# A nanobody against the lactose/cellobiose-specific IIB component

The nanobody covers a stretch of beta strand and its flanking helices on the lactose/cellobiose-specific IIB component of the PTS system. This surface combines hydrophobic side chains with exposed backbone and a largely acidic rim. All structures and changes in binding described here come from computation, with no measurement to confirm them.

Target sequence: MAKTTIMLACAAGMSTSLLVTKMQAAADEKGLDTEIFAVPAPEVDDILSEKKVDVLLLGPQVRYLLDQFTEKLAQKNIPVGVIPMVDYGMMNGSKVLALAEELIGG

Starting nanobody: DVQLVESGGGLVQPGGSLRLSCAASGRTSSLYTMGWFRQAPGKEREFIGAILLRDGTTYYAVSEKGRFTISRDNSKNTLYLQMNSLRPEDTAVYYCAANVGPILSRSAAYYDYWGQGTLVTVSS

Structure prediction before any mutation:
């Protein structure tokens, strides 16, 4: 059972803590060995230099960075996706986790 | 809530080593991230590094990589900062910080709880 690492990027000053907590609860309920955490979008490159990441999810407020990160992370085979506004707003951890899983598996 | 208490500061010679401790107490099961900051006289507070408590993932300020190591003892709710090859410019008050979300950040704004600080002096 391989550990999966999911990183979320958020807008400066925005909290994604509850969403990540709900994602982690969904992963635990499914028996997945998954690490989930968030970083502010400007710090994504610094974290990637220090830590292996399997997928990057962008918060809706930073969706404008999608093309930039998709191109940059393609060299590392790290897929990038944008969290749908409705799932972010509803704090739907199960659906956001499913998005991450789809990106990793696809 | 959560209380953080730093210890282990003191006077050390240039080139020396020092290990700081941060004991966490209270509602510690709610903590996701802990980190270390420092503030030298006349300077702004500076990020050193952080650790995600679930699995030990660490994140360091690039300038401190290689000299400083963050580790933890989950059985004691204790965070450590091992500092090697100390220089006079490392003289500062060192702060332990924590938050309830699994956020890794250099910014103090993401940390909800702070200790009182412990002074490290590196003498010439």
């Amino acid at each position: 059972m391989a550990k999966t690492t999911i990183m979320l990027a958020c807008a400066a000053g925005m909290s994604t803590s509850l969403l990540v907590t709900k994602m982690q609860a969904a992963a635990d309920e499914k028996g997945l060995d998954t690490e989930i955490f968030a970083v502010p979008a400007p710090e994504v490159d610094d974290i990637l230099s220090e830590k292996k990441v399997d997928v990057l999810l962008l918060g809706p407020q930073v969706r404008y960075l999608l093309d930039q990160f998709t191109e940059k992370l393609a060299q590392k085979n790290i897929p990038v996706g944008v969290i749908p506004m409705v799932d972010y707003g509803m704090m739907n951890g199960s659906k956001v986790l499913a998005l991450a899983e789809e990106l990793i598996g696809g | 809530d959560v209380q953080l208490v730093e210890s282990g500061g003191g006077l050390v010679q240039p080139g020396g080593s020092l290990r700081l401790s941060c004991a966490a107490s209270g509602r510690t099961s709610s903590l996701y991230t802990m980190g270390w900051f420092r503030q030298a006289p006349g300077k702004e507070r500076e990020f050193i590094g952080a650790i995600l408590l679930r699995d030990g993932t660490t994140y360091y300020a690039v300038s401190e990589k290689g000299r400083f190591t963050i580790s933890r003892d989950n059985s004691k709710n204790t965070l450590y900062l091992q500092m090697n090859s100390l220089r006079p410019e490392d003289t500062a008050v060192y702060y332990c910080a924590a938050n309830v979300g699994p956020i890794l950040s250099r910014s103090a704004a993401y940390y909800d709880y702070w200790g009182q600080g412990t002074l490290v002096t590196v003498s010439s």

Residues are numbered sequentially along each chain, rather than by an antibody convention. Each round is compared with the running best, initially the starting design.

## Round 1

What happens with T57H and T58I in CDR2?

Predicted affinity is lower. Binder Thr57 hydrogen-bonds to target Glu35 and rests against Lys51, while binder Thr58 has no steady contact. Histidine may fit poorly between those charges, but the variant cannot be placed reliably.

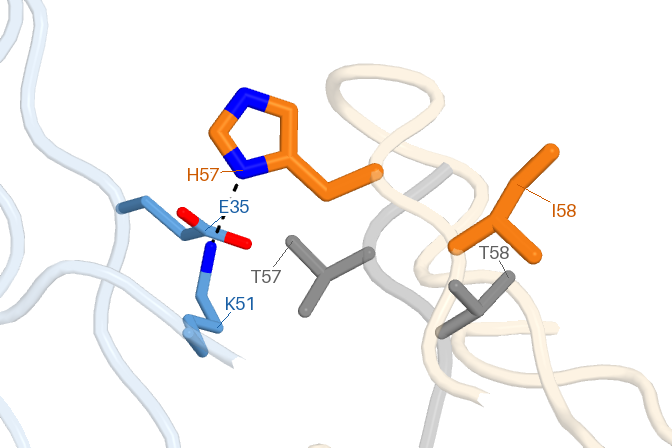
T57H and T58I near target Glu35 and Lys51, with old side chains gray, new ones orange and target residues blue. Each close-up shows one of several predicted models, with close polar atoms joined by dashes; only those that persist from model to model count as bonds in the text.

## Round 2

How do Y59I in CDR2 and S105N in CDR3 fare?

The calculation strongly disfavors them. Binder Tyr59 lies against target Asp46 and Ile47, and binder Ser105 touches target Pro40 and hydrogen-bonds to Glu43. The variant's placement is uncertain, but isoleucine plausibly lacks the ring's reach, and asparagine may crowd the serine's site.

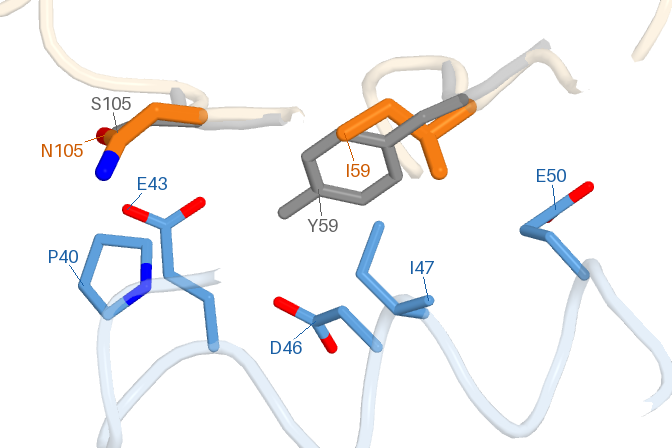
Y59I and S105N overlaid on the earlier pose, with target Pro40, Glu43, Asp46 and Ile47.

## Round 3

What follows from L52R in CDR2 and L104T in CDR3?

The predicted effect is strongly negative. Both leucines contact target Phe37, with binder Leu52 also meeting target Glu35 and binder Leu104 meeting target Ile47. No dependable pose emerges, though polar replacements probably cover the hydrophobic patch poorly.

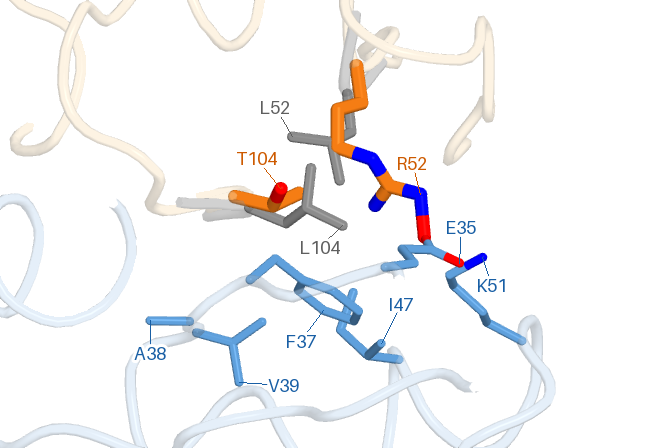
L104T and L52R with target Glu35, Phe37, Ala38 and Ile47.

## Round 4

What do T58S and L104K do?

Predicted affinity is much lower, and the binding geometry is unresolved. Binder Thr58 has no lasting contact to lose, whereas lysine at 104 would bring a charge against target Phe37 and Ile47. Burying that charge is a likely cost, although the mutations are not tested separately.

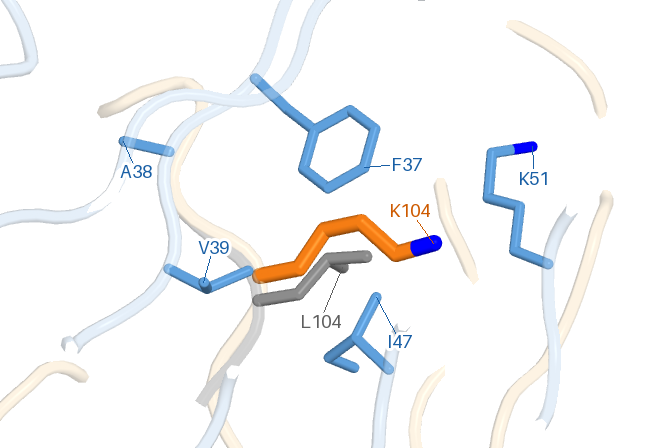
L104K with target Phe37, Ala38, Val39, Ile47 and Lys51.

## Round 5

How does the design respond to Y32L in CDR1 and R54Y in CDR2?

The pair is predicted to be very damaging. Binder Tyr32 has no steady partner, but Arg54 lies along target Gln24 and forms a salt bridge with Asp28. Tyrosine cannot supply that charge, which may matter, though no trustworthy model shows its contacts.

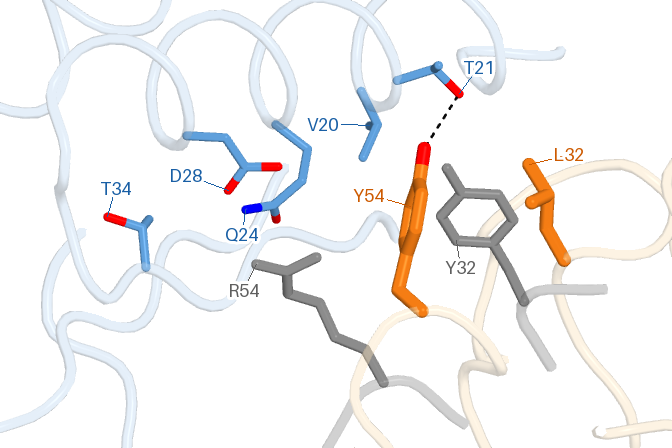
R54Y and Y32L with target Val20, Thr21, Gln24 and Asp28.

## Round 6

What comes of Y32W with T57S?

Predicted affinity is higher, and both mutations enter the running best. Binder Trp32 reaches target Gln24, perhaps because its ring system is larger than tyrosine's. Binder Ser57 keeps the hydrogen bond to target Glu35 and now hydrogen-bonds to Lys51, which threonine only touched. Binder Leu104 also gains contact with that lysine. Dropping a methyl group may let the hydroxyl settle better, but either mutation could account for the gain.

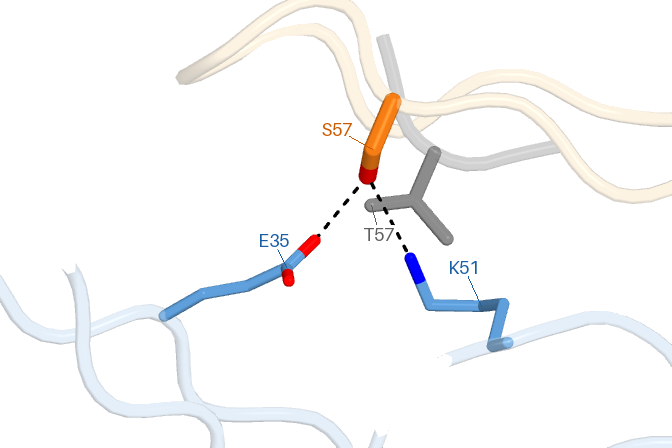
T57S with target Glu35 and Lys51.

## Round 7

Where do R54L and S105F lead?

They lead to much lower predicted affinity, without a reliable pose. Leucine cannot reproduce the arginine's salt bridge to target Asp28. Phenylalanine lacks the serine hydroxyl that bonds to target Glu43, and may be too bulky beside Pro40.

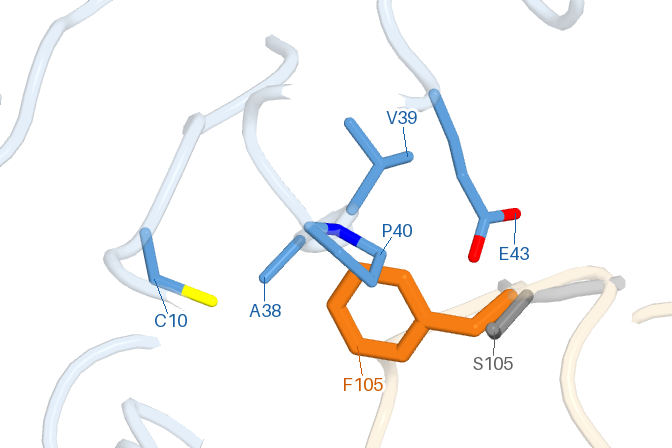
S105F overlaid on the earlier pose, with target Ala38, Val39, Pro40 and Glu43.

## Round 8

What is the effect of D55S in CDR2 and P102H in CDR3?

The pair is predicted to be advantageous and joins the running best. Binder Asp55 forms a salt bridge with target Lys3 but sits near the likewise negative Glu35. Serine gives up the bridge and hydrogen-bonds to Glu35, plausibly relieving repulsion.

Binder Pro102 touches target Ser17 and Val20. Histidine keeps Val20, trades Ser17 for packing and a hydrogen bond with Thr21, and preserves the backbone hydrogen bond to target Ala38. Elsewhere, binder Arg106 loses contact with target Asp46. The two mutations' contributions cannot be separated.

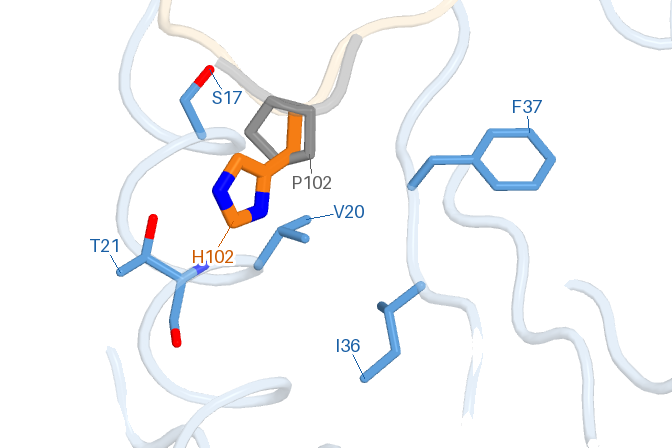
P102H with target Ser17, Val20 and Thr21.

## Round 9

How do H102Q and L104I compare with the running best?

They are disfavored by the calculation. Binder Gln102 leaves target Thr21, instead touching Phe37 and bonding to the Ile36 backbone. Binder Ile104 retains target Phe37 but loses Ile47. Both backbone bonds to target Ala38 survive, suggesting that side-chain fit makes the difference.

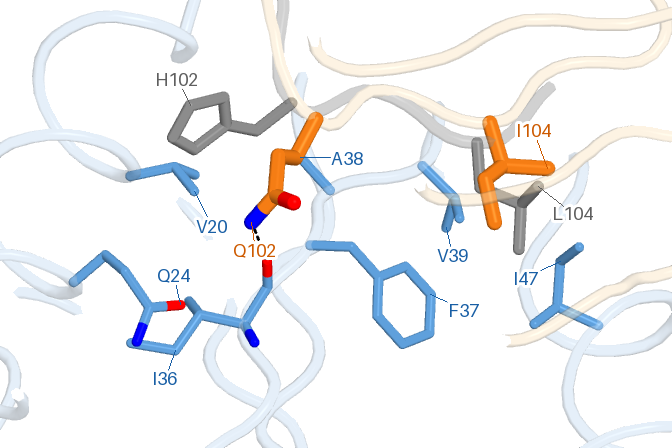
H102Q and L104I with target Val20, Ile36, Phe37, Ala38 and Ile47.

## Round 10

What happens when R54Q accompanies Y110V in CDR3?

Predicted affinity falls sharply. Binder Gln54 loses the arginine's contacts with target Gln24 and Asp28, and binder Val110 loses the tyrosine's packing against target Pro40. The hydrogen bond from binder His102 to target Thr21 also disappears. Both replacements seem too short to reach their partners, and glutamine carries no charge.

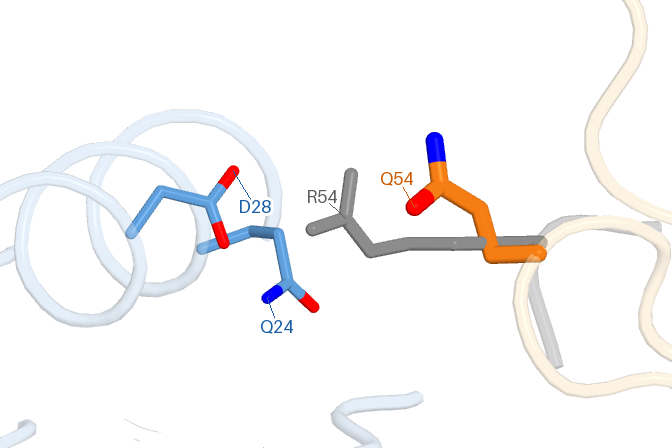
R54Q with target Gln24 and Asp28.

## Round 11

What do Y59R and Y110K bring?

Their predicted effect is negative. Binder Arg59 keeps target Ile47, loses Glu50 and forms salt bridges with Glu43 and Asp46, and binder Arg106 also pairs with that aspartate. Binder Lys110, however, only grazes target Pro40 and the region around Ala12. The added charge pairs apparently fail to repay the lost aromatic packing.

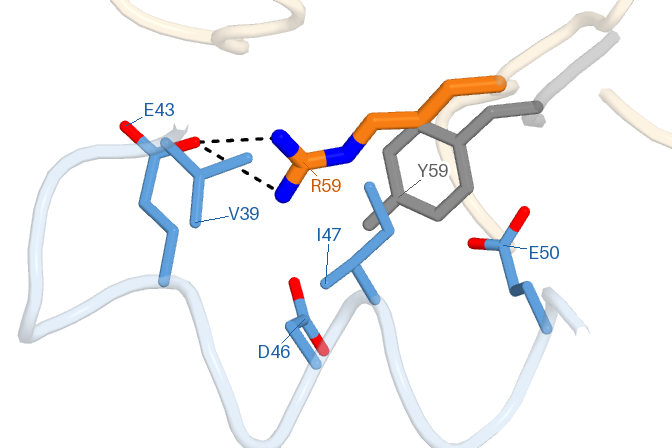
Y59R with target Glu43, Asp46, Ile47 and Glu50.

## Round 12

How does L52V fare alongside R106H in CDR3?

The combination is predicted to be severely damaging. Binder Val52 loses target Phe37 and scarcely reaches Glu35. Binder His106 keeps a backbone hydrogen bond to target Glu43 but loses the arginine's packing there. Binder Ser55 and Ser57 also lose their bonds to target Glu35 and Lys51, respectively, suggesting that CDR2 loosens.

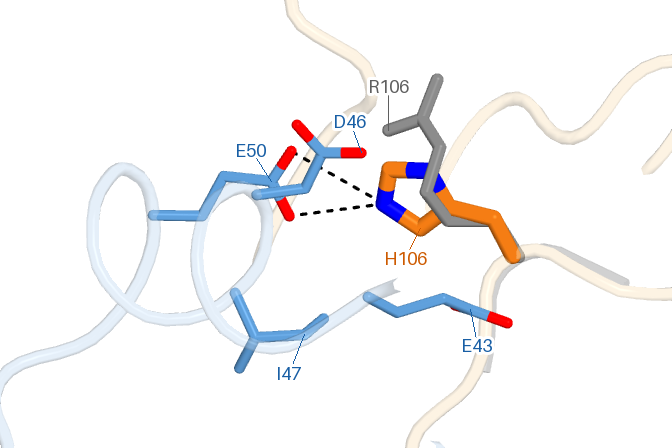
R106H with target Glu43, Asp46, Ile47 and Glu50.

## Round 13

What results from S105H with R106N?

The calculation heavily disfavors this variant and leaves its position uncertain. Binder Ser105 and Arg106 both engage target Glu43. Histidine may overfill the serine's site, while asparagine removes length and positive charge beside an acidic helix.

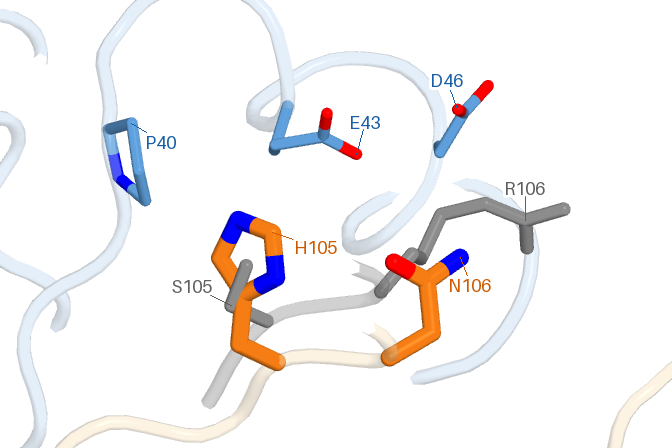
S105H and R106N with target Pro40, Glu43 and Asp46.

## Round 14

What changes with L52F and L104V?

Predicted affinity is far lower. Binder Phe52 keeps the leucine's partners and adds target Lys51, but binder Val104 no longer reaches target Ile47. Binder His102 loses its bond to target Thr21, and binder Ser55 its packing against target Glu35. Gains elsewhere, including a salt bridge from binder Arg106 to target Asp46, seemingly cannot offset a poorer central fit.

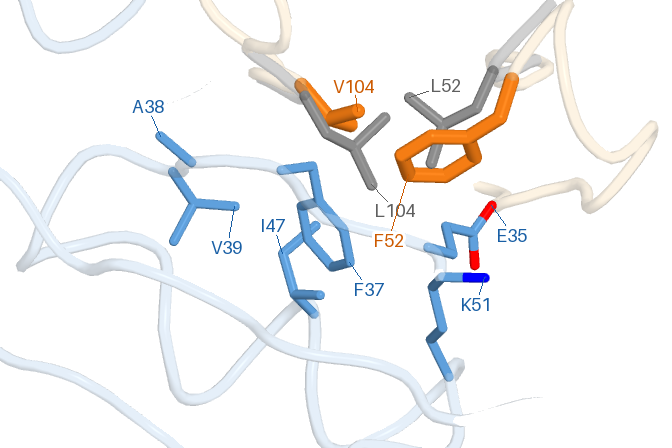
L104V and L52F with target Glu35, Phe37, Ile47 and Lys51.

## Round 15

How do L52Y and S57W turn out?

The predicted effect is large and negative. Binder Tyr52 adds a hydrogen bond to the backbone of target Ile36. Binder Trp57 spreads over target Ile47, Glu50 and Lys51, giving up the serine's hydrogen bond. Meanwhile binder Leu104 loses target Ile47, and binder Ser55 loses packing against target Glu35, so the larger rings may displace useful neighbors.

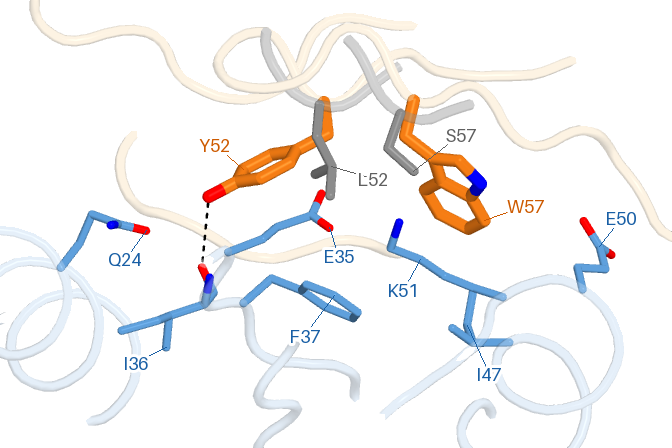
L52Y and S57W with target Glu35, Ile36, Phe37, Ile47, Glu50 and Lys51.

## Round 16

What does pairing S55T with S57R do?

It is strongly disfavored by the calculation. Binder Thr55 retains the serine's contacts with target Glu35. Binder Arg57 gains a salt bridge to that glutamate but replaces the hydrogen bond to target Lys51 with a close approach of positive charges. Repulsion or crowding may contribute, although the contacts do not fully explain so large a drop.

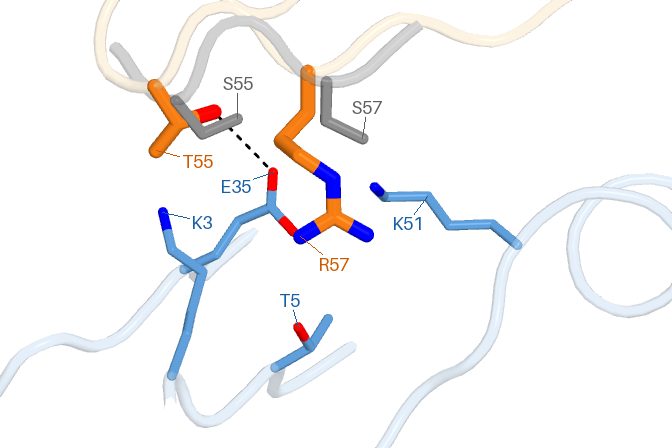
S57R and S55T with target Lys3, Thr5, Glu35 and Lys51.

## The overall best design

The best design is that of round 8, carrying Y32W, D55S, T57S and P102H. Its predicted affinity is far higher than the starting design's, and its interface is modelled with moderate confidence. In this model, binder Trp32 shows no steady contact and Ser57 bonds only to target Lys51.

Final nanobody: DVQLVESGGGLVQPGGSLRLSCAASGRTSSLWTMGWFRQAPGKEREFIGAILLRSGSTYYAVSEKGRFTISRDNSKNTLYLQMNSLRPEDTAVYYCAANVGHILSRSAAYYDYWGQGTLVTVSS

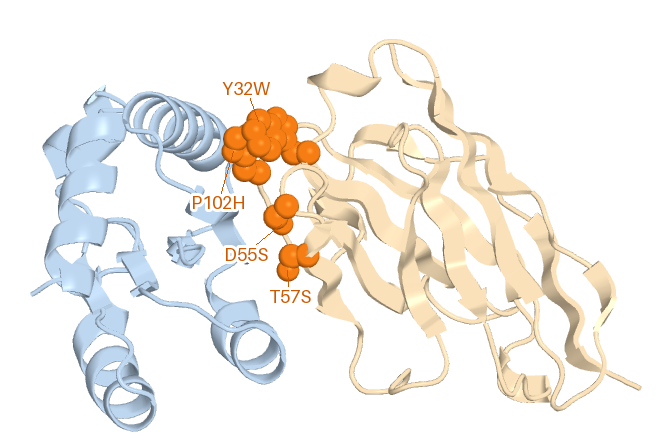
The final complex, with the target pale blue, the binder pale orange and side chains that differ from the start as orange spheres.

## What this target wants

At the center, the predictions favor leucines at binder positions 52 and 104, covering target Phe37 and Ile47, with the backbone of binder residues 102 and 104 hydrogen-bonded to target Ala38. Around them, they favor small, neutral hydroxyl side chains at binder positions 55 and 57 beside target Glu35 and Lys51, and binder His102 against target Val20 and Thr21.

Toward the rim, the preferred arrangement pairs binder Arg54 with target Asp28 and sets a small Ser105 and a long Arg106 from the binder against target Glu43. Binder Tyr59 and Tyr110 provide aromatic cover for target Ile47 and Pro40, respectively.

The predictions disfavor variants that reshape or add polarity to the central leucines, put bulk at 57 or 105, or replace those arginines and tyrosines, even when new salt bridges appear. Because the mutations come in pairs, each preference at a single position remains an inference.